Designing a nanobody against a DUF2267 protein

A largely helical surface that mixes oily, aromatic and charged side chains sets a binder two tasks: shield the nonpolar groups from water, and leave no polar group buried without a partner. Here that surface belongs to a DUF2267 domain-containing protein from Alphaproteobacteria, and the binder is a 123-residue nanobody. All structures and effects below come from computational prediction of the interface, not from measurement.

Target sequence: MPMPWTYRHASKEWRAILDDLKDRMDLVSDNSAYTAMDGVLQVFRRRLTAQQGLDFASVLPSVPRAVFVADWRLAQPPMPFEDRGALVQEVKKIRQHHNLTPDNAIEATAWSLRRYIDRNDFERVLSRLPEGSVAFWHVDVTDPAEIARRIF

Starting nanobody: QVQLVESGGGLAKPGGSLRLSCVATGTISRILIAGWYRQAPGKDRELVAEILALNLTRYADSVKGRFTISRDDAKNAVYLQMSDLKSEDTAVYYCNILQLVRIGDSMEVQIYWGQGTRVTVSS

Co-folded model of the target and the binder:
């Protein structure tokens, strides 16, 4: 039975996201890269109201979008943003395994996901989210093509 | 191995209603995305509706306001309530589920499809 274009696209897109994460994080395992990305998403969503989280999720690729909303508890009040170092330590605390979350986990996740998100949509949504959201997803690149949206 | 069984299709008149059901059985991990697709004769399969956690839903423009997707995770079931049916809704409707599964060191997308249930809307 032929797979619809959207699911063939989502499967290829997810593989590409994982490969980009592993490359940027210098990790060899899908599971390690996935767990780090999931931790980054959890740390970010803790700063958002439910509606803000749904607005953010709406611009994510299909699989990361589903991961972002999974098991999220809506009743908690949003946490304030902190500096990048503190946020990275928060990500590491979520992980179950020793020393597998890299120091660049947030930057690597932003780098990888931006390559699969419409830039105008992402910037528009981030500008409407709490102070600190734009900085959280900021990536410094020498060549802007590195984070240009890919087609799969 | 996951099997999806659709039911609830059949013949309807324009303006009528049908409720499609899809039950998943087998080795079910965490369902990230559940959805309904349809394929009309001579056309490609297209998204009708999908649902994630927190009832985050998405619909094709052609069915917005007429169709409602829902899920019951306790029963591993996905539903599509179809109202105000039109002749262009005639198609085979397929349930699908996307799981994220760890296989060794890999984190793979696994997508499962039902065999389809036919919906015919005739004037």
């Amino acid at each position: 039975m032929p797979m619809p274009w959207t699911y063939r696209h989502a499967s290829k897109e997810w593989r590409a996201i994982l490969d980009d994460l592993k490359d940027r994080m210098d990790l060899v395992s899908d599971n390690s890269a996935y767990t780090a990305m999931d931790g980054v998403l959890q740390v970010f969503r803790r700063r958002l109201t439910a509606q803000q989280g749904l607005d953010f999720a709406s611009v994510l690729p299909s699989v990361p979008r589903a991961v972002f909303v999974a098991d999220w508890r809506l009743a908690q009040p949003p946490m304030p943003f902190e500096d990048r170092g503190a946020l990275v330590q928060e990500v590491k605390k979520i992980r179950q395994h020793h020393n597998l979350t890299p120091d660049n986990a947030i930057e690597a996740t932003a780098w990888s996901l931006r390559r699969y998100i419409d830039r105008n949509d992402f910037e528009r949504v981030l500008s409407r989210l709490p102070e600190g959201s734009v900085a959280f997803w900021h990536v410094d690149v020498t060549d802007p093509a590195e984070i240009a949206r890919r087609i799969f | 191995q996951v099997q999806l069984v659709e039911s609830g299709g059949g013949l309807a008149k324009p303006g009528g209603s049908l409720r499609l059901s899809c039950v998943a059985t087998g080795t079910i991990s965490r369902i990230l995305i559940a959805g309904w697709y349809r394929q009309a004769p001579g056309k490609d399969r297209e998204l009708v509706a999908e649902i994630l956690a927190l009832n985050l839903t998405r619909y094709a423009d052609s069915v917005k306001g007429r169709f409602t997707i829902s899920r019951d995770d306790a029963k591993n079931a996905v539903y599509l309530q179809m109202s105000d049916l039109k002749s262009e809704d005639t198609a085979v409707y397929y349930c699908n589920i996307l799981q994220l599964v760890r296989i060794g060191d890999s984190m793979e997308v696994q997508i499962y499809w039902g065999q389809g249930t036919r919906v015919t809307v005739s004037s």

Residues are numbered sequentially along each chain, not by an antibody scheme. Each mutant is made from, and compared with, the reference: the best design so far, initially the starting nanobody.

If the binder is given L32N, it is predicted to bind the target worse. This CDR1 leucine rests against target A66, whereas asparagine only grazes target V69 and A70, and the nanobody shifts. A polar amide is probably a poor substitute for leucine beside these nonpolar residues.

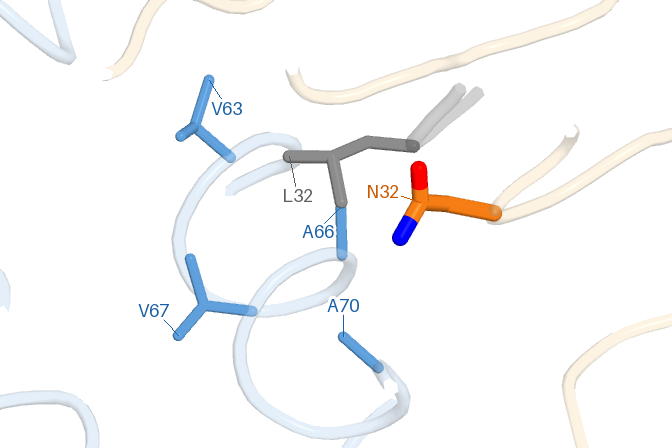
L32N near target V63, A66, V67 and A70, with the old side chain gray, the new one orange and target residues blue. In every panel, a dashed line is a polar contact in that particular model; the description keeps to bonds found in a majority of the models.

Now, when it comes to N96K with I111P, predicted binding gets worse. In CDR3, N96 hydrogen-bonds to target Y7, and I111 lies against target M3 and Y7. Lysine hardly reaches that ring, and proline holds no lasting contact. The salt bridge from binder E50 to target R65 also disappears. Uncovering the tyrosine may be costly, but either mutation could be responsible.

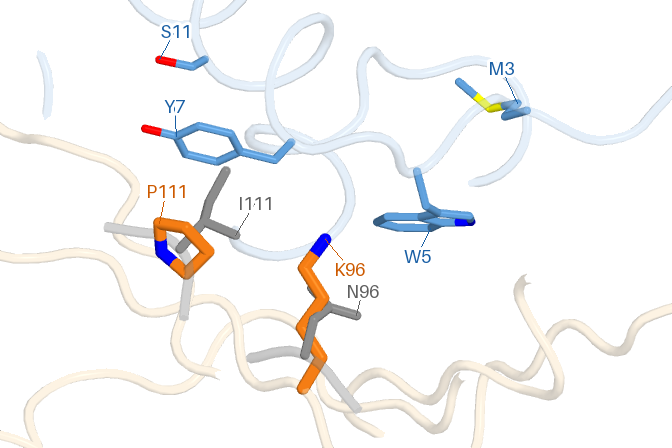
N96K and I111P near target M3, W5, Y7 and S11.

Consider I33D, L56W, L98M and M107V, which together are predicted to worsen binding greatly. The original residues span all three CDRs: I33 meets target S62 and A66, L56 meets target L54 and R65, L98 meets target Y7 and V63, and M107 meets target W14, D30 and Y34. The mutant cannot be placed reliably on the target. Burying a charge at binder position 33 is one plausible cause among several.

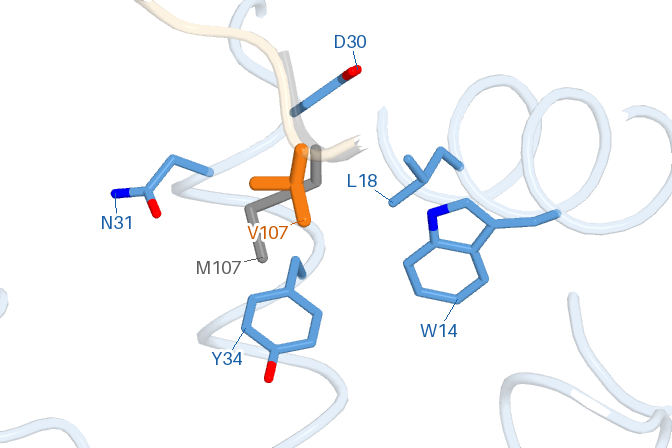
M107V near target W14, L18, D30, N31 and Y34.

Given S106N, the binder is expected to bind about as well as before. Serine and asparagine both just brush target D30, so this CDR3 position seems to accept either small polar group. The mutation is not kept.

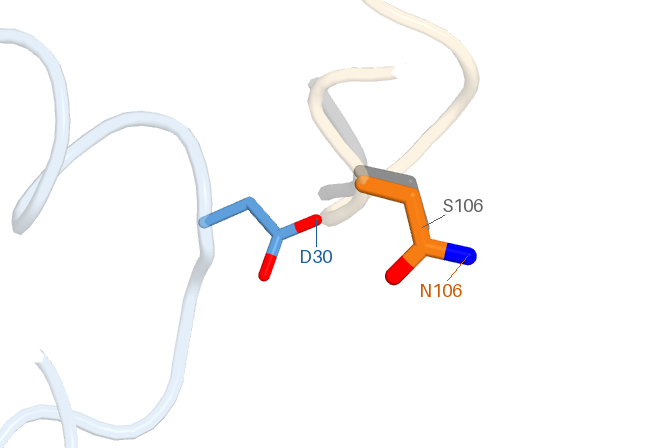
S106N beside target D30.

When it comes to L54T, modelled binding gets worse. The binder's CDR2 leucine nestles against target W72 and L74, while threonine finds no stable partner. It is probably too short and too polar to cover this hydrophobic patch.

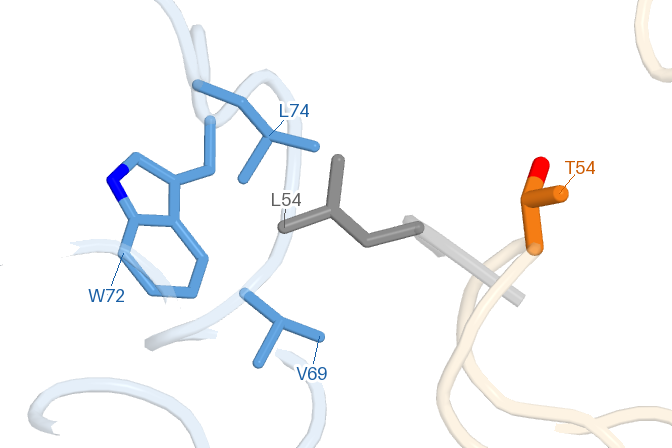
L54T near target V69, W72 and L74.

Consider L54I with M107D, a pair expected to weaken binding. Isoleucine still reaches target W72 and L74, but the nanobody sits differently. Binder M107 makes backbone hydrogen bonds with target W14 and D30 and leans on D30 and Y34; aspartate keeps none of this. Repulsion from target D30 is a reasonable suspicion, although the aspartate is not tested alone.

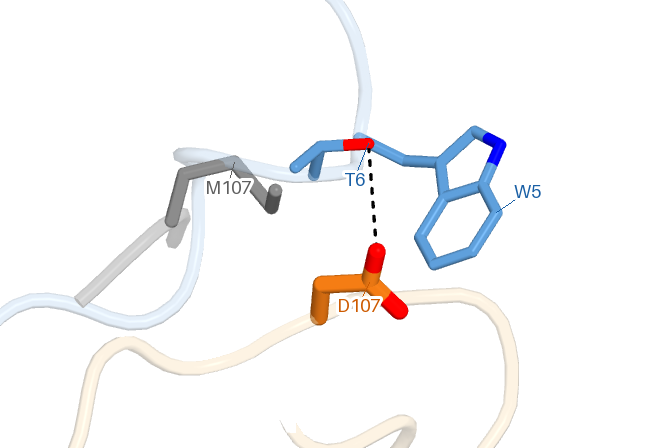
M107D near target W5 and T6, with the old binder laid onto the new pose.

If the binder receives L32I and L52I, it is predicted to bind far worse. Both leucines touch target A66, and L52, in CDR2, also covers target R65 and V69. No trustworthy arrangement emerges for the mutant, so its contacts cannot explain the loss. Isoleucine branches closer to the backbone, which may spoil the fit at either position despite its similar hydrophobicity.

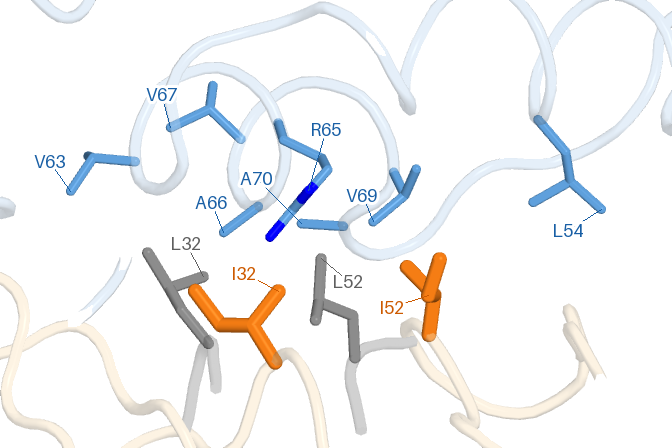
L32I and L52I near target L54, R65, A66 and V69.

With D105N, predicted binding gets worse. Either CDR3 residue sits against target S29, but aspartate has backbone-to-backbone hydrogen bonds with target D30 and N31, and asparagine retains only the one to D30. The charged side chain may help hold the loop where its backbone can pair.

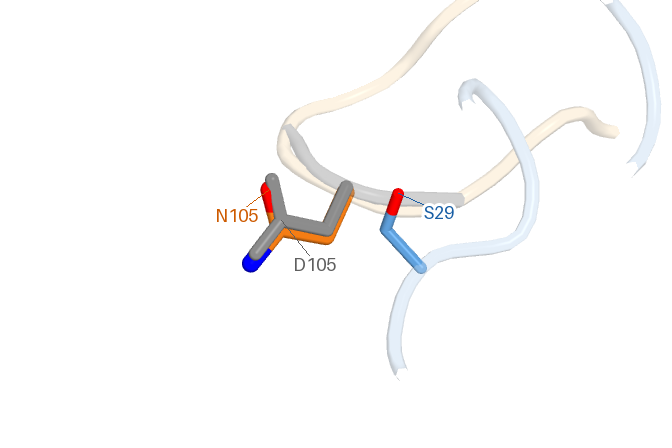
D105N beside target S29.

Consider L100I, which is predicted to improve binding. Isoleucine preserves this CDR3 position's contacts with target W14 and Y34 and adds target V63. Elsewhere, binder R30 gains a hydrogen bond to target Y34, while binder Y37 loses one to target T6. The relocated branch seems to suit this hydrophobic cluster, and the mutant becomes the reference.

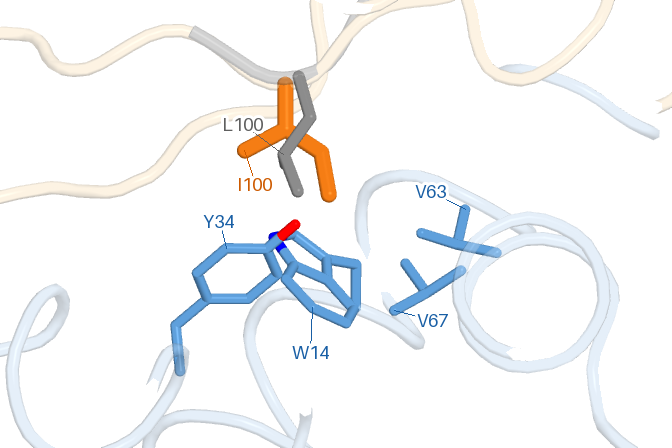
L100I among target W14, Y34, V63 and V67.

If the binder is given L54M, N96S, R102L and M107W, it is predicted to bind better. In the current reference, binder L54 touches only target W72, whereas the flexible methionine also reaches V69 and L74. Serine keeps the hydrogen bond to target Y7, and L102 lies against target N31 as arginine did.

Tryptophan retains the contacts of binder M107, adding packing against target W14 and a hydrogen bond to target N31. Its broad ring and NH group plausibly suit a patch that is both aromatic and polar. Nearby, binder S106 gains hydrogen bonds to target R15 and D30. No single mutation can take the credit, and all four join L100I in the reference.

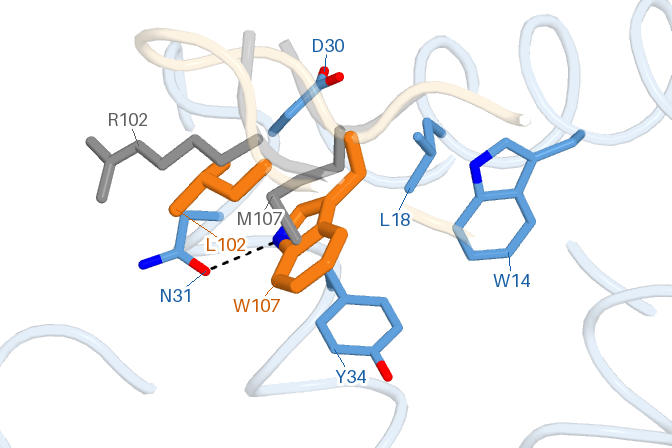
M107W and R102L near target W14, D30, N31 and Y34.

Now, when it comes to I33L, A53V, L98I and S106N, computed binding gets much worse. In the reference, binder I33, A53 and L98 touch target A66, V69 and Y7 respectively, and S106 has its new hydrogen bonds. The mutant has no dependable placement. Reshaping several fitted side chains may be too much, and the earlier tolerance of S106N need not hold once serine has partners.

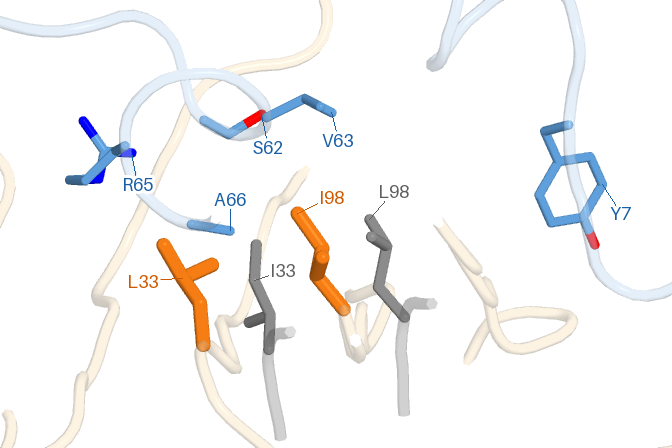
I33L and L98I near target Y7, S62, V63 and A66.

Consider I100R, which is expected to weaken binding severely. Isoleucine lies against target W14 and Y34; with arginine, the nanobody's position becomes uncertain. A long, charged side chain probably finds neither room nor enough water in that hydrophobic cluster.

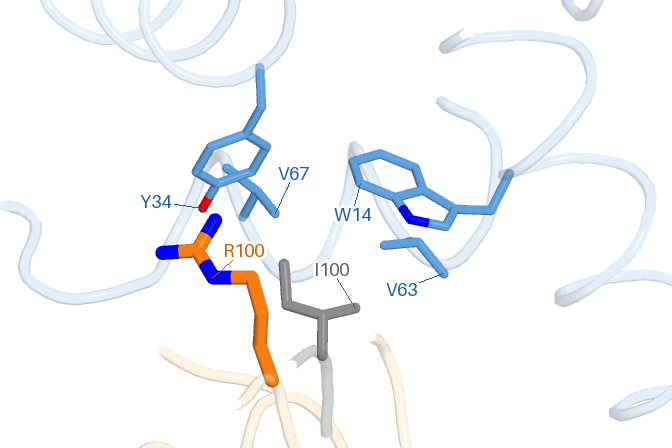
I100R among target W14, Y34, V63 and V67, with the mutant laid onto the earlier design's pose.

If the current reference is given L32N, it is expected to bind far worse. Leucine's packing against target A66 dwindles to a faint touch, and binder I100 leaves target W14 and Y34 for V63. The cost may therefore extend from CDR1 into CDR3.

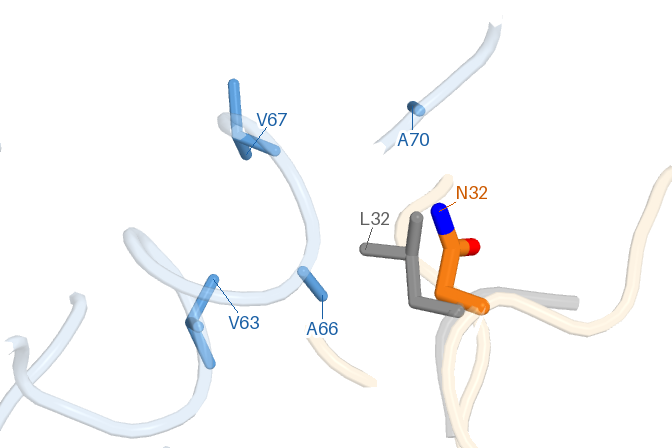
L32N near target V63, A66, V67 and A70.

As for M54G, predicted binding falls sharply. Methionine spans target V69, W72 and L74, while glycine, lacking a side chain, merely skims V69. Together with L54T, this suggests that the patch needs a sizeable nonpolar group, though added backbone flexibility may contribute too.

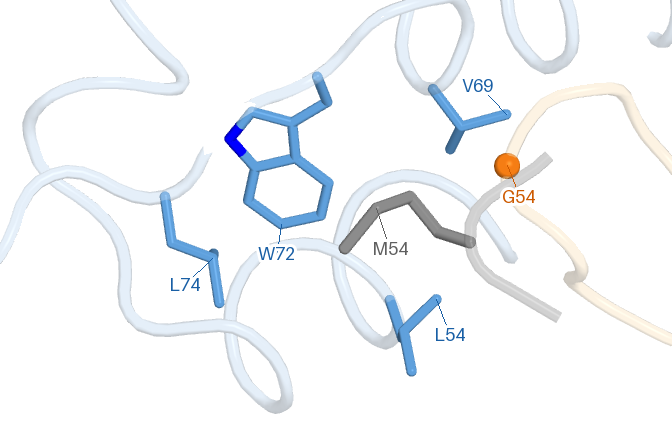
M54G near target L54, V69, W72 and L74.

Consider L32N with A34R, a CDR1 pair predicted to improve binding. Asparagine again gives up close packing on target A66, and neither alanine nor arginine at binder position 34 holds a steady target contact. However, binder I31 now settles against target Y34, A66 and V67, while binder I100 loses target Y34.

Because L32N alone does much harm to this same reference, adding A34R is what reverses the outcome. Arginine may act indirectly, rearranging CDR1 to bring I31 forward, but its own contacts offer no explanation, and it is not tested without L32N. Both mutations enter the reference.

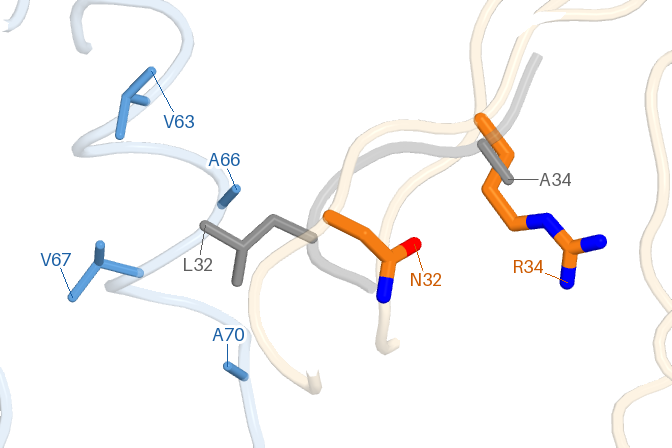
L32N and A34R near target V63, A66, V67 and A70.

If the binder is given E50M, L56V, S106N and I111P, it is predicted to bind worse. In CDR2, methionine forfeits the salt bridge to target R65 and scarcely meets target T6, while valine trades target L54 and R65 for V69. Binder position 106 remains peripheral. Proline keeps contact with target M3 and Y7, but binder Y37 and S96 lose their hold on that tyrosine. The missing charge pair is a plausible cause, though not an isolated one, and the reference stands.

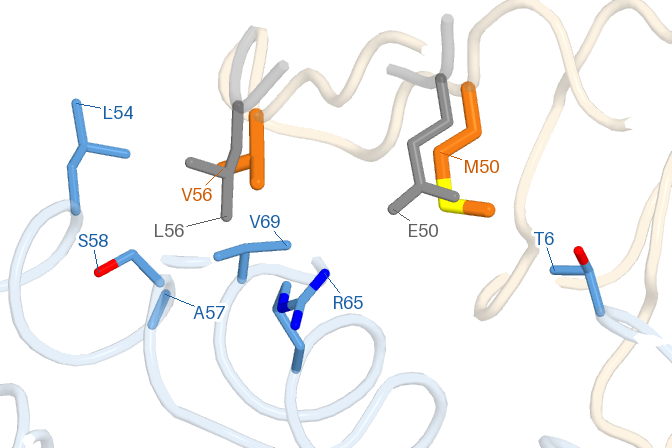
E50M and L56V near target T6, L54, R65 and V69.

The best design overall carries L32N, A34R, L54M, N96S, L100I, R102L and M107W. It is predicted to bind far better than the starting nanobody, with a confidently modelled interface.

Final nanobody: QVQLVESGGGLAKPGGSLRLSCVATGTISRINIRGWYRQAPGKDRELVAEILAMNLTRYADSVKGRFTISRDDAKNAVYLQMSDLKSEDTAVYYCSILQIVLIGDSWEVQIYWGQGTRVTVSS

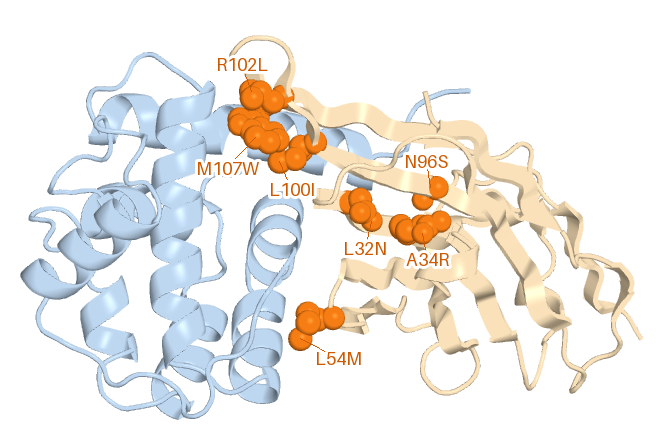
The whole final complex, with the target pale blue, the binder pale orange and side chains that differ from the start as orange spheres.

Against this target, the predictions favor closely fitted nonpolar side chains supported by polar pairings. Binder I31, I33, L52 and A53 cover the target helix around A66 and V69, and binder position 54 wants a long hydrophobic residue, such as methionine, to reach target W72. In CDR3, isoleucine at 100 and, in the combination tested, tryptophan at 107 suit the region around target W14. Target Y7 is enclosed by binder L98, I111 and the framework's Y37 and W113, with a small hydrogen-bonding residue at 96. The favored design also keeps binder D105 beside target S29, and the salt bridges from binder E50 to target R65 and binder R30 to target D71.

The predictions disfavor arginine at binder position 100, threonine or glycine at 54, asparagine at 105, and asparagine at 32 unless A34R accompanies it. Aspartate at 33 or 107, lysine at 96 and proline at 111 are suspect, though seen only in combinations. Even exchanges between leucine and isoleucine deserve individual checks, because shape appears to matter here alongside hydrophobicity.